Minibinder variants against the dehydrogenase ABA4

The target is ABA4, a fungal short-chain dehydrogenase/reductase from Dikarya. The site is a surface where helices lie beside a β-strand, and the 65-residue minibinder meets it with a β-sheet and an N-terminal loop.

Target sequence: MAPSFTDKTILITGAGSGIGRATAIKLASLGVILLLSDINLKSAIETHTFCMFHAHHNTAAVDVSNSEECNSYIQEMISKGYTINHVFNCAGINPTAMPITEITDEYWDKLINTNLKGTFNITRAITPHLSSGSSIVNVSSVCGIVPVSHYSVYCATKYAVIGFSKCMALELGPRGIRTNVVAPGYINTPTNASVVEGEEAVRRMEGTVAMGRLGLPEEVADVVGFLMSDEARYVNGSVVEVNGGMNH

Starting binder sequence: MENSVEFIEEKEYKSEESGKIYLAIIFKKGDIYYAFLHIAGELNIINSEESSKEAAEEWNKENVK

In silico complex, binder last:
């Protein structure tokens, strides 16, 4: 039985690329109204144009690390009359391998403020406006479950997203609001390491995956769609690994 | 504070030469018109920033192949 999303409104951050874009495109094909945002406005507009048309889709530039921007954005959506049913906190910054002695305060702040605080900023702003039957899906990583050498700050942000999300599941559950986490492994996107590092790096990554390949953004989007659907109505506080079988 | 773009128009153009259907969309934020154009069903997209609606429309039409 296919999930019913007709006329549901879904807010997606980080919608300009990767998993966020794939999720937007998938959900649009199911008849939802999308509220799309990304720090890069043109990338968010590209995603909007790829989506099945809806007169009420909205696209905005939002830096989730900026709490005033997040508050203003949510207020604007509410003032326009949207009833937001589901939230996908997908905005984030990919890791760079750095030994502890090379990590700058600037890099620390950039990752913490986007990957962790960004999820907090949107969640805090939108929670007063969610009602029973709503859901939140946050994005962690395999790096939120297992440590990776030289990725200490990134792992910290992704571990923390899991902790934060489980607290939201407990706190918001009495209001009929579910909160869950997707934890992707190696996903083939235009902006991931496979594009930057070439075919040899891809083969090394594939060798660590039981299924022998990188995942697709669409394969993560399928899980996100399920977590938002009524078929997941008793799934709350879960961390769903989407990694093709990685050792941890 | 205005975070979102304003939807201006969405049109289909059929190329007389190739027969392909192009989807064209224009948004506005501030003084900038964003023209986006792609072949229906394809994810390869081109765009331009223009100073007026008319310029954005012209750019879209000129790039239909």
């Amino acid at each position: 039985m296919a999930p019913s999303f007709t006329d549901k409104t879904i807010l997606i951050t980080g919608a300009g690329s990767g998993i966020g874009r794939a999720t937007a495109i998938k959900l649009a094909s199911l008849g939802v109204i999308l509220l799309l945002s990304d720090i890069n406005l043109k990338s968010a507009i590209e995603t909007h144009t790829f989506c099945m048309f809806h007169a009420h889709h909205n696209t905005a530039a939002v830096d989730v690390s900026n709490s005033e921007e997040c508050n203003s954005y949510i207020q604007e959506m509410i003032s326009k009359g949207y009833t937001i049913n589901h939230v996908f906190n997908c905005a984030g910054i990919n890791p760079t391998a750095m030994p502890i002695t090379e990590i700058t305060d600037e890099y620390w702040d950039k990752l913490i403020n986007t990957n962790l605080k960004g999820t907090f900023n949107i969640t805090r702003a939108i929670t007063p406006h969610l009602s029973s039957g709503s859901s939140i899906v946050n994005v962690s990583s395999v790096c939120g479950i297992v440590p990776v050498s030289h990725y200490s700050v990134y792992c910290a942000t992704k571990y923390a997203v899991i902790g934060f999300s489980k607290c939201m599941a407990l706190e918001l559950g009495p209001r009929g609001i579910r909160t869950n986490v997707v934890a992707p492994g190696y996903i083939n996107t235009p902006t991931n390491a496979s594009v930057v590092e070439g075919e040899e790096a891809v083969r090394r990554m594939e060798g660590t995956v039981a299924m022998g390949r990188l995942g697709l953004p669409e394969e993560v989007a399928d899980v996100v769609g399920f977590l938002m659907s009524d078929e997941a109505r008793y799934v709350n506080g879960s961390v769903v690994e989407v990694n093709g079988g990685m050792n941890h | 504070m205005e975070n979102s773009v304003e939807f201006i128009e969405e049109k289909e153009y059929k190329s007389e030469e190739s027969g392909k259907i192009y989807l064209a969309i224009i948004f506005k934020k501030g003084d900038i018109y964003y023209a986006f154009l792609h072949i229906a069903g394809e994810l390869n997209i081109i765009n331009s920033e223009e100073s007026s609606k008319e310029a954005a429309e012209e750019w879209n039409k000129e790039n239909v192949k």

All structures, and all verdicts on whether a mutation strengthens, weakens or maintains binding, are computed rather than measured. Each mutant is built on and compared with the baseline, the best design up to that point.

1. I45→Y changes a binder loop residue that rests against target E46, T49 and F50. The mutation is predicted to be harmful, and the starting design remains the baseline. The mutant cannot be placed reliably on the target, so its contacts are unknown, but a tyrosine ring may be too bulky this close to the helix.

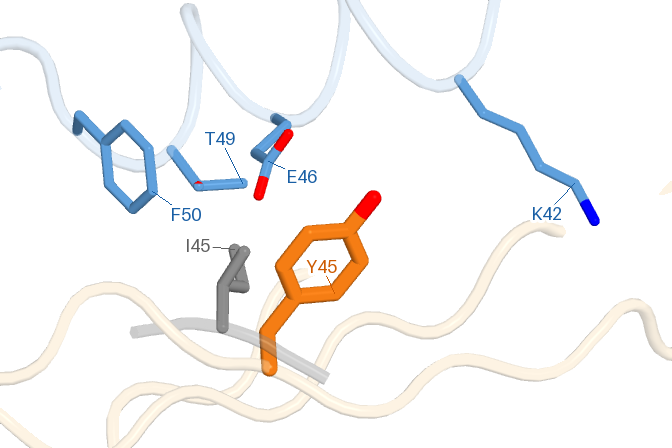
Binder I45→Y beside target K42, E46, T49 and F50, with the old side chain gray, the new one orange and target residues blue. Dashes in these pictures mark polar contacts in a single prediction; the text counts only contacts that most of the models share.

2. H38→I replaces a histidine on the binder's third strand that touches target F50. This mutant is inferior by the score and is dropped. Its docking is uncertain; possibly a flat imidazole meets the phenyl ring better than a branched aliphatic group does.

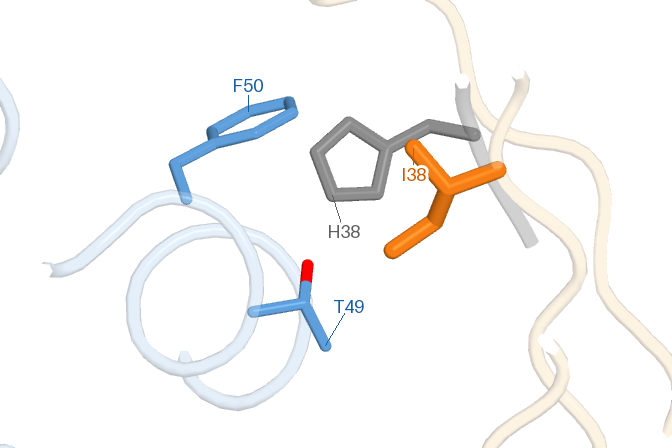
Binder H38→I with target T49 and F50.

3. V5→L + I25→E alters two aliphatic binder residues. V5, in the N-terminal loop, nestles against target L41, I45 and T59 and pairs its backbone with T59, while binder I25, on the second strand, touches target T49. The pair is predicted to impair binding. No dependable model emerges, and either crowding by leucine or partial burial of the glutamate's charge could be responsible.

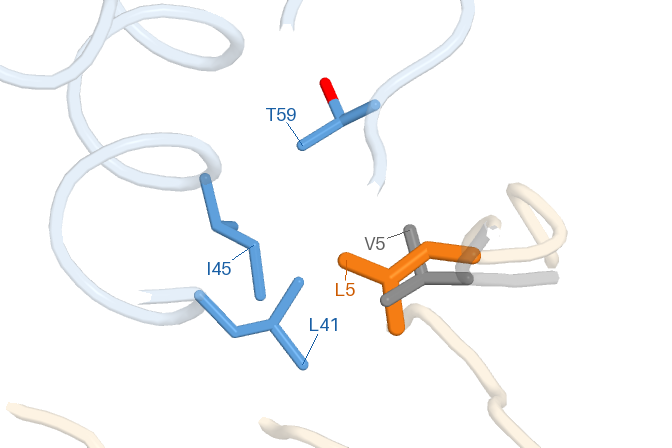
Binder V5→L with target L41, I45 and T59.

4. S4→Y + F27→H again combines the binder's N-terminal loop and second strand. S4 contacts target A60 and hydrogen-bonds to E76, and binder F27 lies on target I45 and H48. The combination is predicted to be harmful and leaves the binding mode unresolved. Tyrosine may not fit where serine does, and histidine offers less hydrophobic surface than phenylalanine, but the effects cannot be separated.

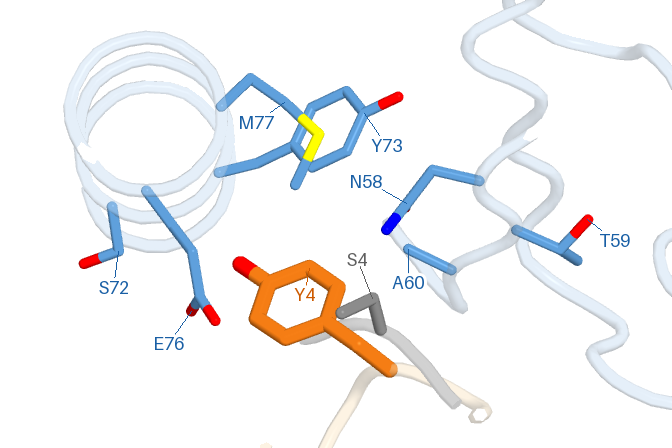
Binder S4→Y with target N58, T59, A60, S72, Y73, E76 and M77.

5. N3→Q lengthens a binder loop side chain that hydrogen-bonds to target S72 and E76 and leans on Y73, while its backbone bonds to A61 and E76. The mutation is predicted to be harmless, scoring about level with the baseline, and is not carried forward. Glutamine gives up the side-chain bond to target E76, keeps the other contacts and reaches the backbone of E69 and Y73. The gains and the loss probably cancel.

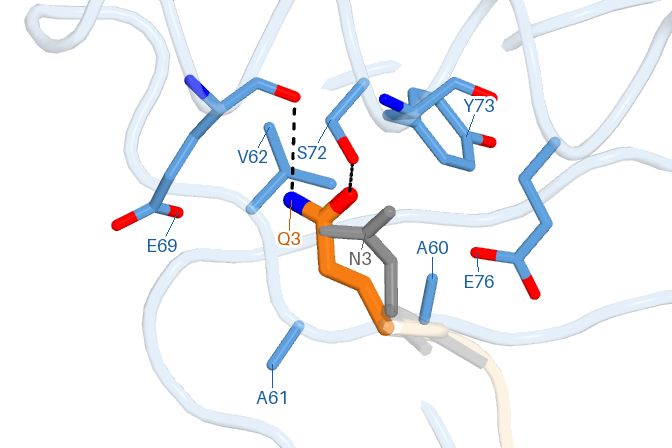
Binder N3→Q among target A61, E69, S72, Y73 and E76.

6. N47→M swaps an amide on the binder's fourth strand, hydrogen-bonded to target K42, for a thioether. The mutant is inferior by the score. There is no trustworthy complex to inspect, but methionine is a poor hydrogen-bond acceptor and would presumably deprive the lysine of a polar partner.

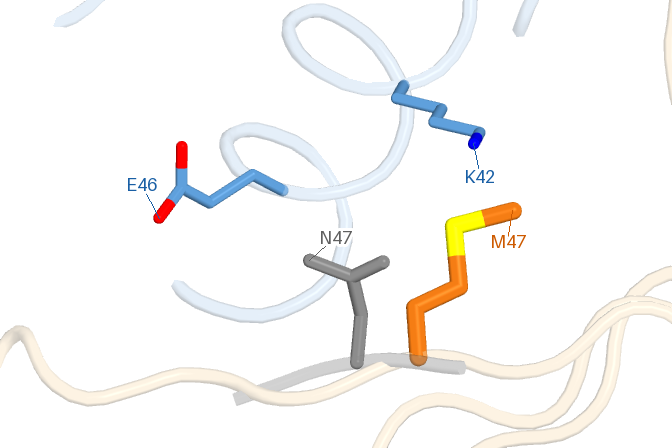
Binder N47→M with target K42 and E46.

7. F36→R + L43→Y changes binder F36, which reaches from the third strand across target K42, I45, E46 and T49, and binder L43, a loop residue against target F50. Together they are predicted to impair binding, and the mutant finds no convincing placement. A positive charge on a packing surface beside target K42 is a plausible cause, although the tyrosine may contribute.

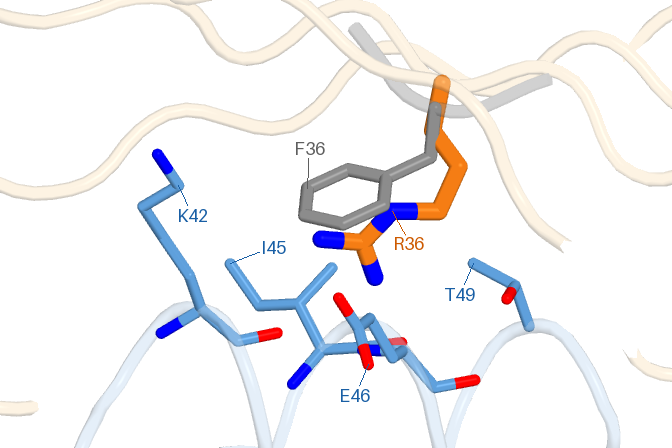
Binder F36→R, laid onto the earlier design's pose, with target K42, I45, E46 and T49.

8. F27→G + K29→R lies entirely on the binder's second strand, where F27 covers target I45 and H48 and K29 only grazes target L41 and A61. The mutant is inferior by the score, and its orientation is uncertain. Glycine removes the ring and is a poor strand former, which seems more consequential than a conservative swap at the margin, though neither mutation is tested alone.

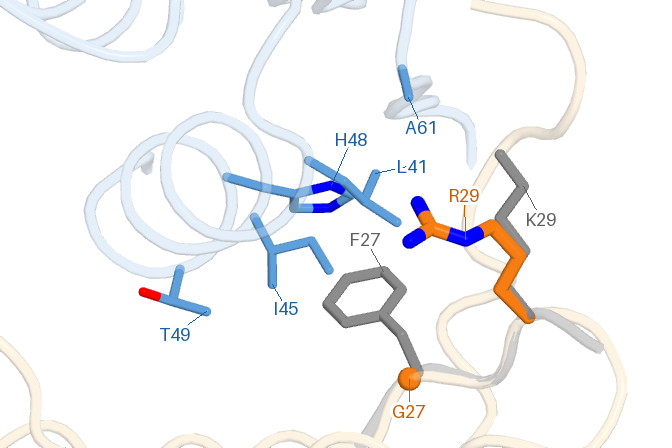
Binder F27→G + K29→R, laid onto the earlier design's pose, with target L41, I45, H48, T49 and A61.

9. V5→E + L43→V affects binder loops at opposite ends of the site: V5 sits against target L41, I45 and T59, and L43 against target F50. The pair is predicted to be harmful. Without a reliable structure, the reasonable guesses are that a carboxylate suits the valine's largely nonpolar niche poorly, or that the shorter residue at binder position 43 falls short of target F50.

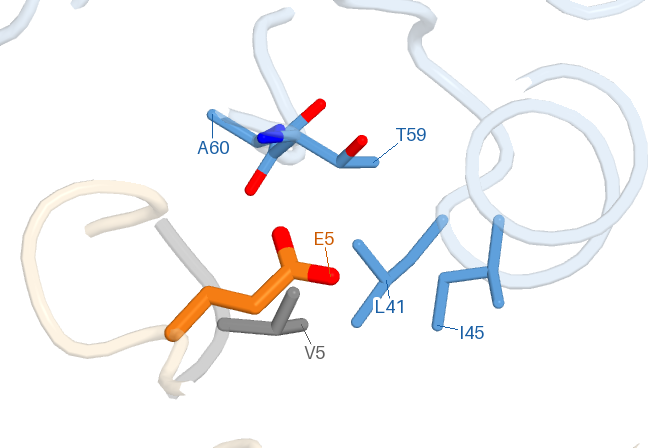
Binder V5→E, superposed on the earlier design's pose, with target L41, I45, T59 and A60.

10. F36→W enlarges the binder ring that spans target K42, I45, E46 and T49. It is predicted to impair binding, and the new contacts cannot be assigned. Tryptophan is still aromatic, so the likely difficulty is fitting an indole between the sheet and the helix.

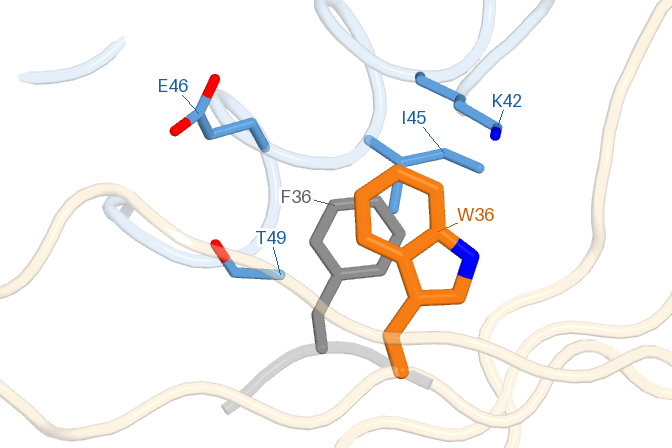
Binder F36→W with target K42, I45, E46 and T49.

11. F36→L puts a smaller, aliphatic side chain in place of the same binder ring on target K42, I45, E46 and T49. This mutant is also inferior by the score, with no well-defined complex, so the baseline is still the starting design. Hydrophobicity alone appears insufficient here; the position may need the reach and flat face of a six-membered ring.

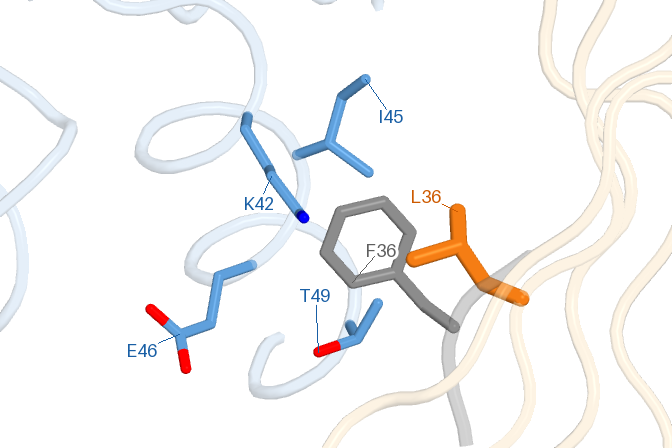
Binder F36→L with target K42, I45, E46 and T49.

12. N3→H + Y34→F revisits binder N3, with its contacts to target A61, S72, Y73 and E76, and removes the hydroxyl from binder Y34, a third-strand residue on target L41, K42 and I45. The pair is predicted to improve binding and becomes the baseline. H3 retains its backbone bonds and the bond to target S72. It loses the side-chain bond to E76 but adds bonds to the backbone of A61 and Y73, and fits against E69, S72, Y73 and E76. Binder F34 stays on target K42 and I45, without L41 in this model. The gain could come from the snug imidazole, the less polar ring at position 34, or both.

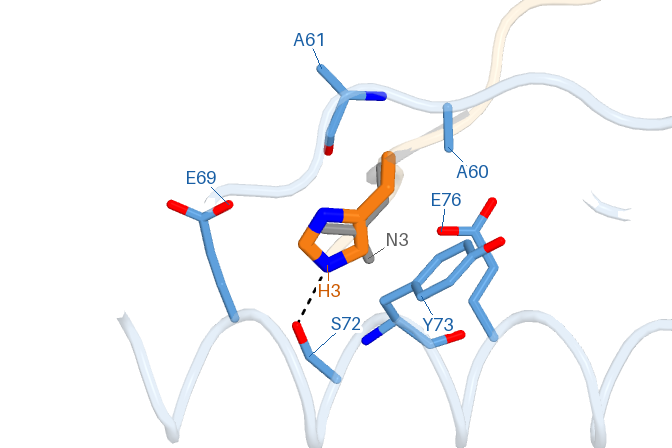
Binder N3→H among target A60, A61, E69, S72, Y73 and E76.

13. I25→H changes the binder's second-strand isoleucine, which in the current baseline touches target T49 and H54. The mutant is far superior by the score and is carried forward. H25 contacts only target T49, so the contacts do not explain the large gain. A moderately polar, mostly neutral ring may simply suit the surroundings of a threonine better.

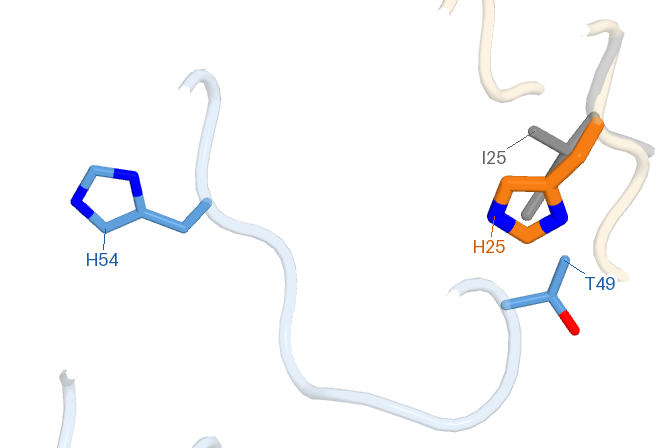
Binder I25→H with target T49 and H54.

14. H3→L replaces the binder imidazole that lies along target E69, S72, Y73 and E76 and hydrogen-bonds to S72 and the backbone of A61 and Y73. It is predicted to be very harmful, and H3 stays. Leucine preserves the main-chain bonds to target A61 and E76 and still touches S72 and Y73, but its side chain cannot hydrogen-bond. Elsewhere, binder S4 gains contact with target A60, and binder I45 leaves target T49. Since asparagine, glutamine and histidine all make side-chain bonds here, this pocket probably requires a polar occupant.

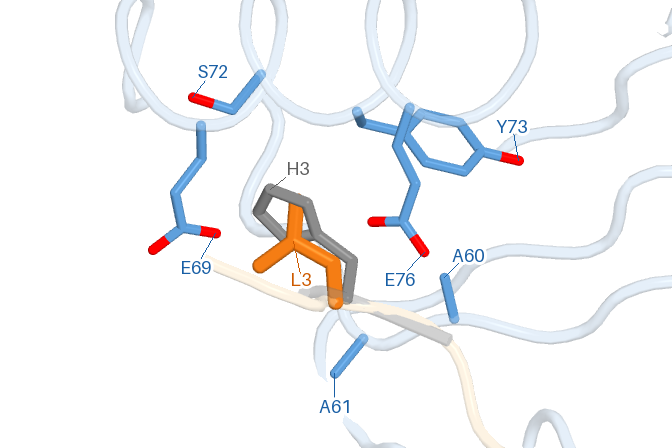
Binder H3→L among target A60, A61, E69, S72, Y73 and E76.

15. F27→Q + L43→F removes one binder ring and introduces another. F27 now covers target I45, H48 and T49, and L43 touches target F50. The pair is predicted to impair binding severely and is dropped. Q27 keeps contact with target I45 and hydrogen-bonds to H48 but loses T49. Binder F43 meets target I25 and F50, and binder S4 picks up target A60. The new bond may not repay the lost aromatic packing, although the bulkier loop residue could also be at fault.

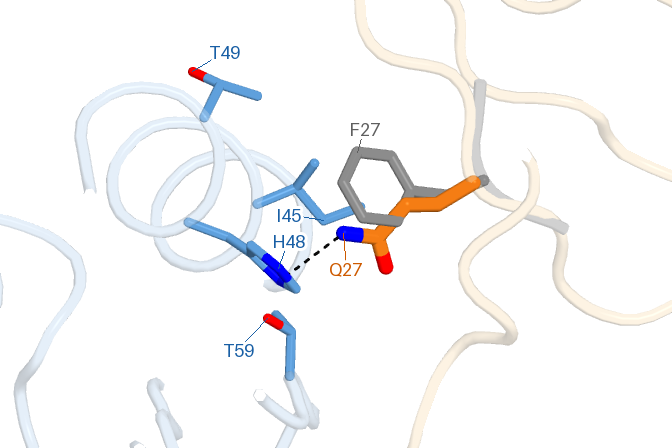
Binder F27→Q with target I45, H48, T49 and T59.

16. I45→A trims the binder loop residue lying against target E46, T49 and F50. The mutation is predicted to be helpful and joins the baseline. A45 loses target T49 but still touches E46 and F50, and its backbone now hydrogen-bonds to E46. Binder L43 also reaches target I25. A small side chain apparently lets the loop settle closer, which would fit the poor result with tyrosine here.

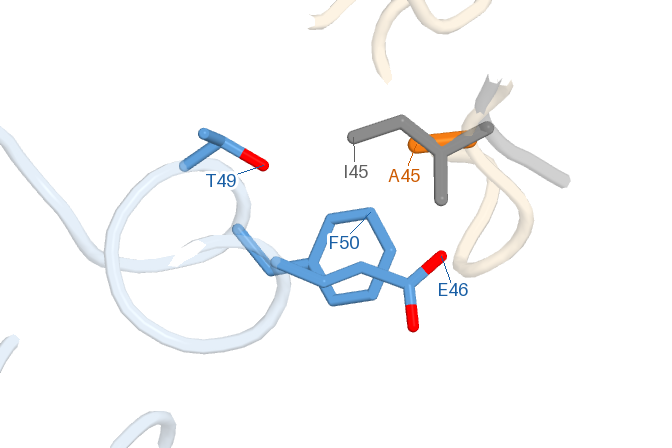
Binder I45→A with target E46, T49 and F50.

17. F36→Y adds a hydroxyl to the binder ring over target K42, I45, E46 and T49. It is predicted to be harmless but brings no clear gain, so F36 is retained. Tyrosine keeps the same packing and bonds to the backbone of target K42, while binder F34 slips off target L41. Unlike tryptophan, leucine or arginine, it preserves the shape of phenylalanine's ring, which is probably why it is tolerated.

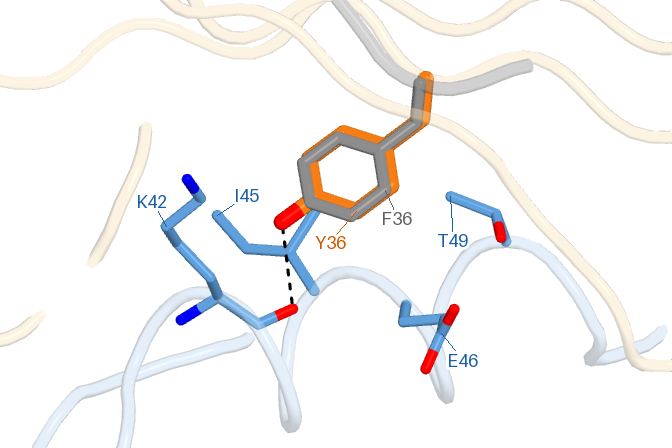
Binder F36→Y with target K42, I45, E46 and T49.

The best design in the series is mutant 16, which carries N3→H + I25→H + Y34→F + I45→A. It is far superior to the start by the score, and its interface is modelled with confidence.

Final binder sequence: MEHSVEFIEEKEYKSEESGKIYLAHIFKKGDIYFAFLHIAGELNAINSEESSKEAAEEWNKENVK

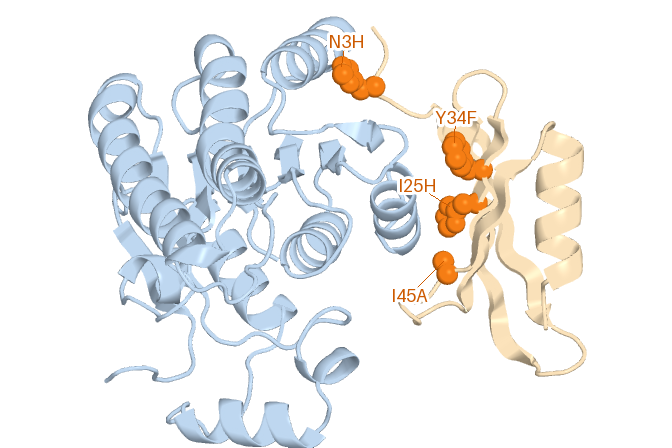
The whole final complex, with the target pale blue, the binder pale orange and the side chains that differ from the start as orange spheres.

Against this target, the predictions favor an N-terminal loop whose backbone pairs with target T59 and A61. Binder position 3 does best with a side chain that can hydrogen-bond near target S72 and Y73, such as histidine, and poorly with leucine. Binder S4 and V5 complete this anchor, with serine bonding to target N58 and E76 and valine filling the niche beside L41 and I45.

Along the target helix from L41 to F50, the predictions favor rings on the binder's sheet: phenylalanine at 27 and 34, phenylalanine or tyrosine at 36, and histidine at 25 and 38, near target T49 and F50. Binder N47 and E49 give target K42 a hydrogen bond and a salt bridge, and the loop beside target F50 fares best with leucine at 43 and a small residue, alanine, at 45.

The predictions argue against bulk at binder position 45, tryptophan or leucine at 36, isoleucine at 38 and methionine at 47. Charges on the packing positions 5, 25 and 36, and loss of the phenyl ring at 27, also look best avoided, though that evidence, like the preferences at 4, 34 and 43, comes only from paired mutations.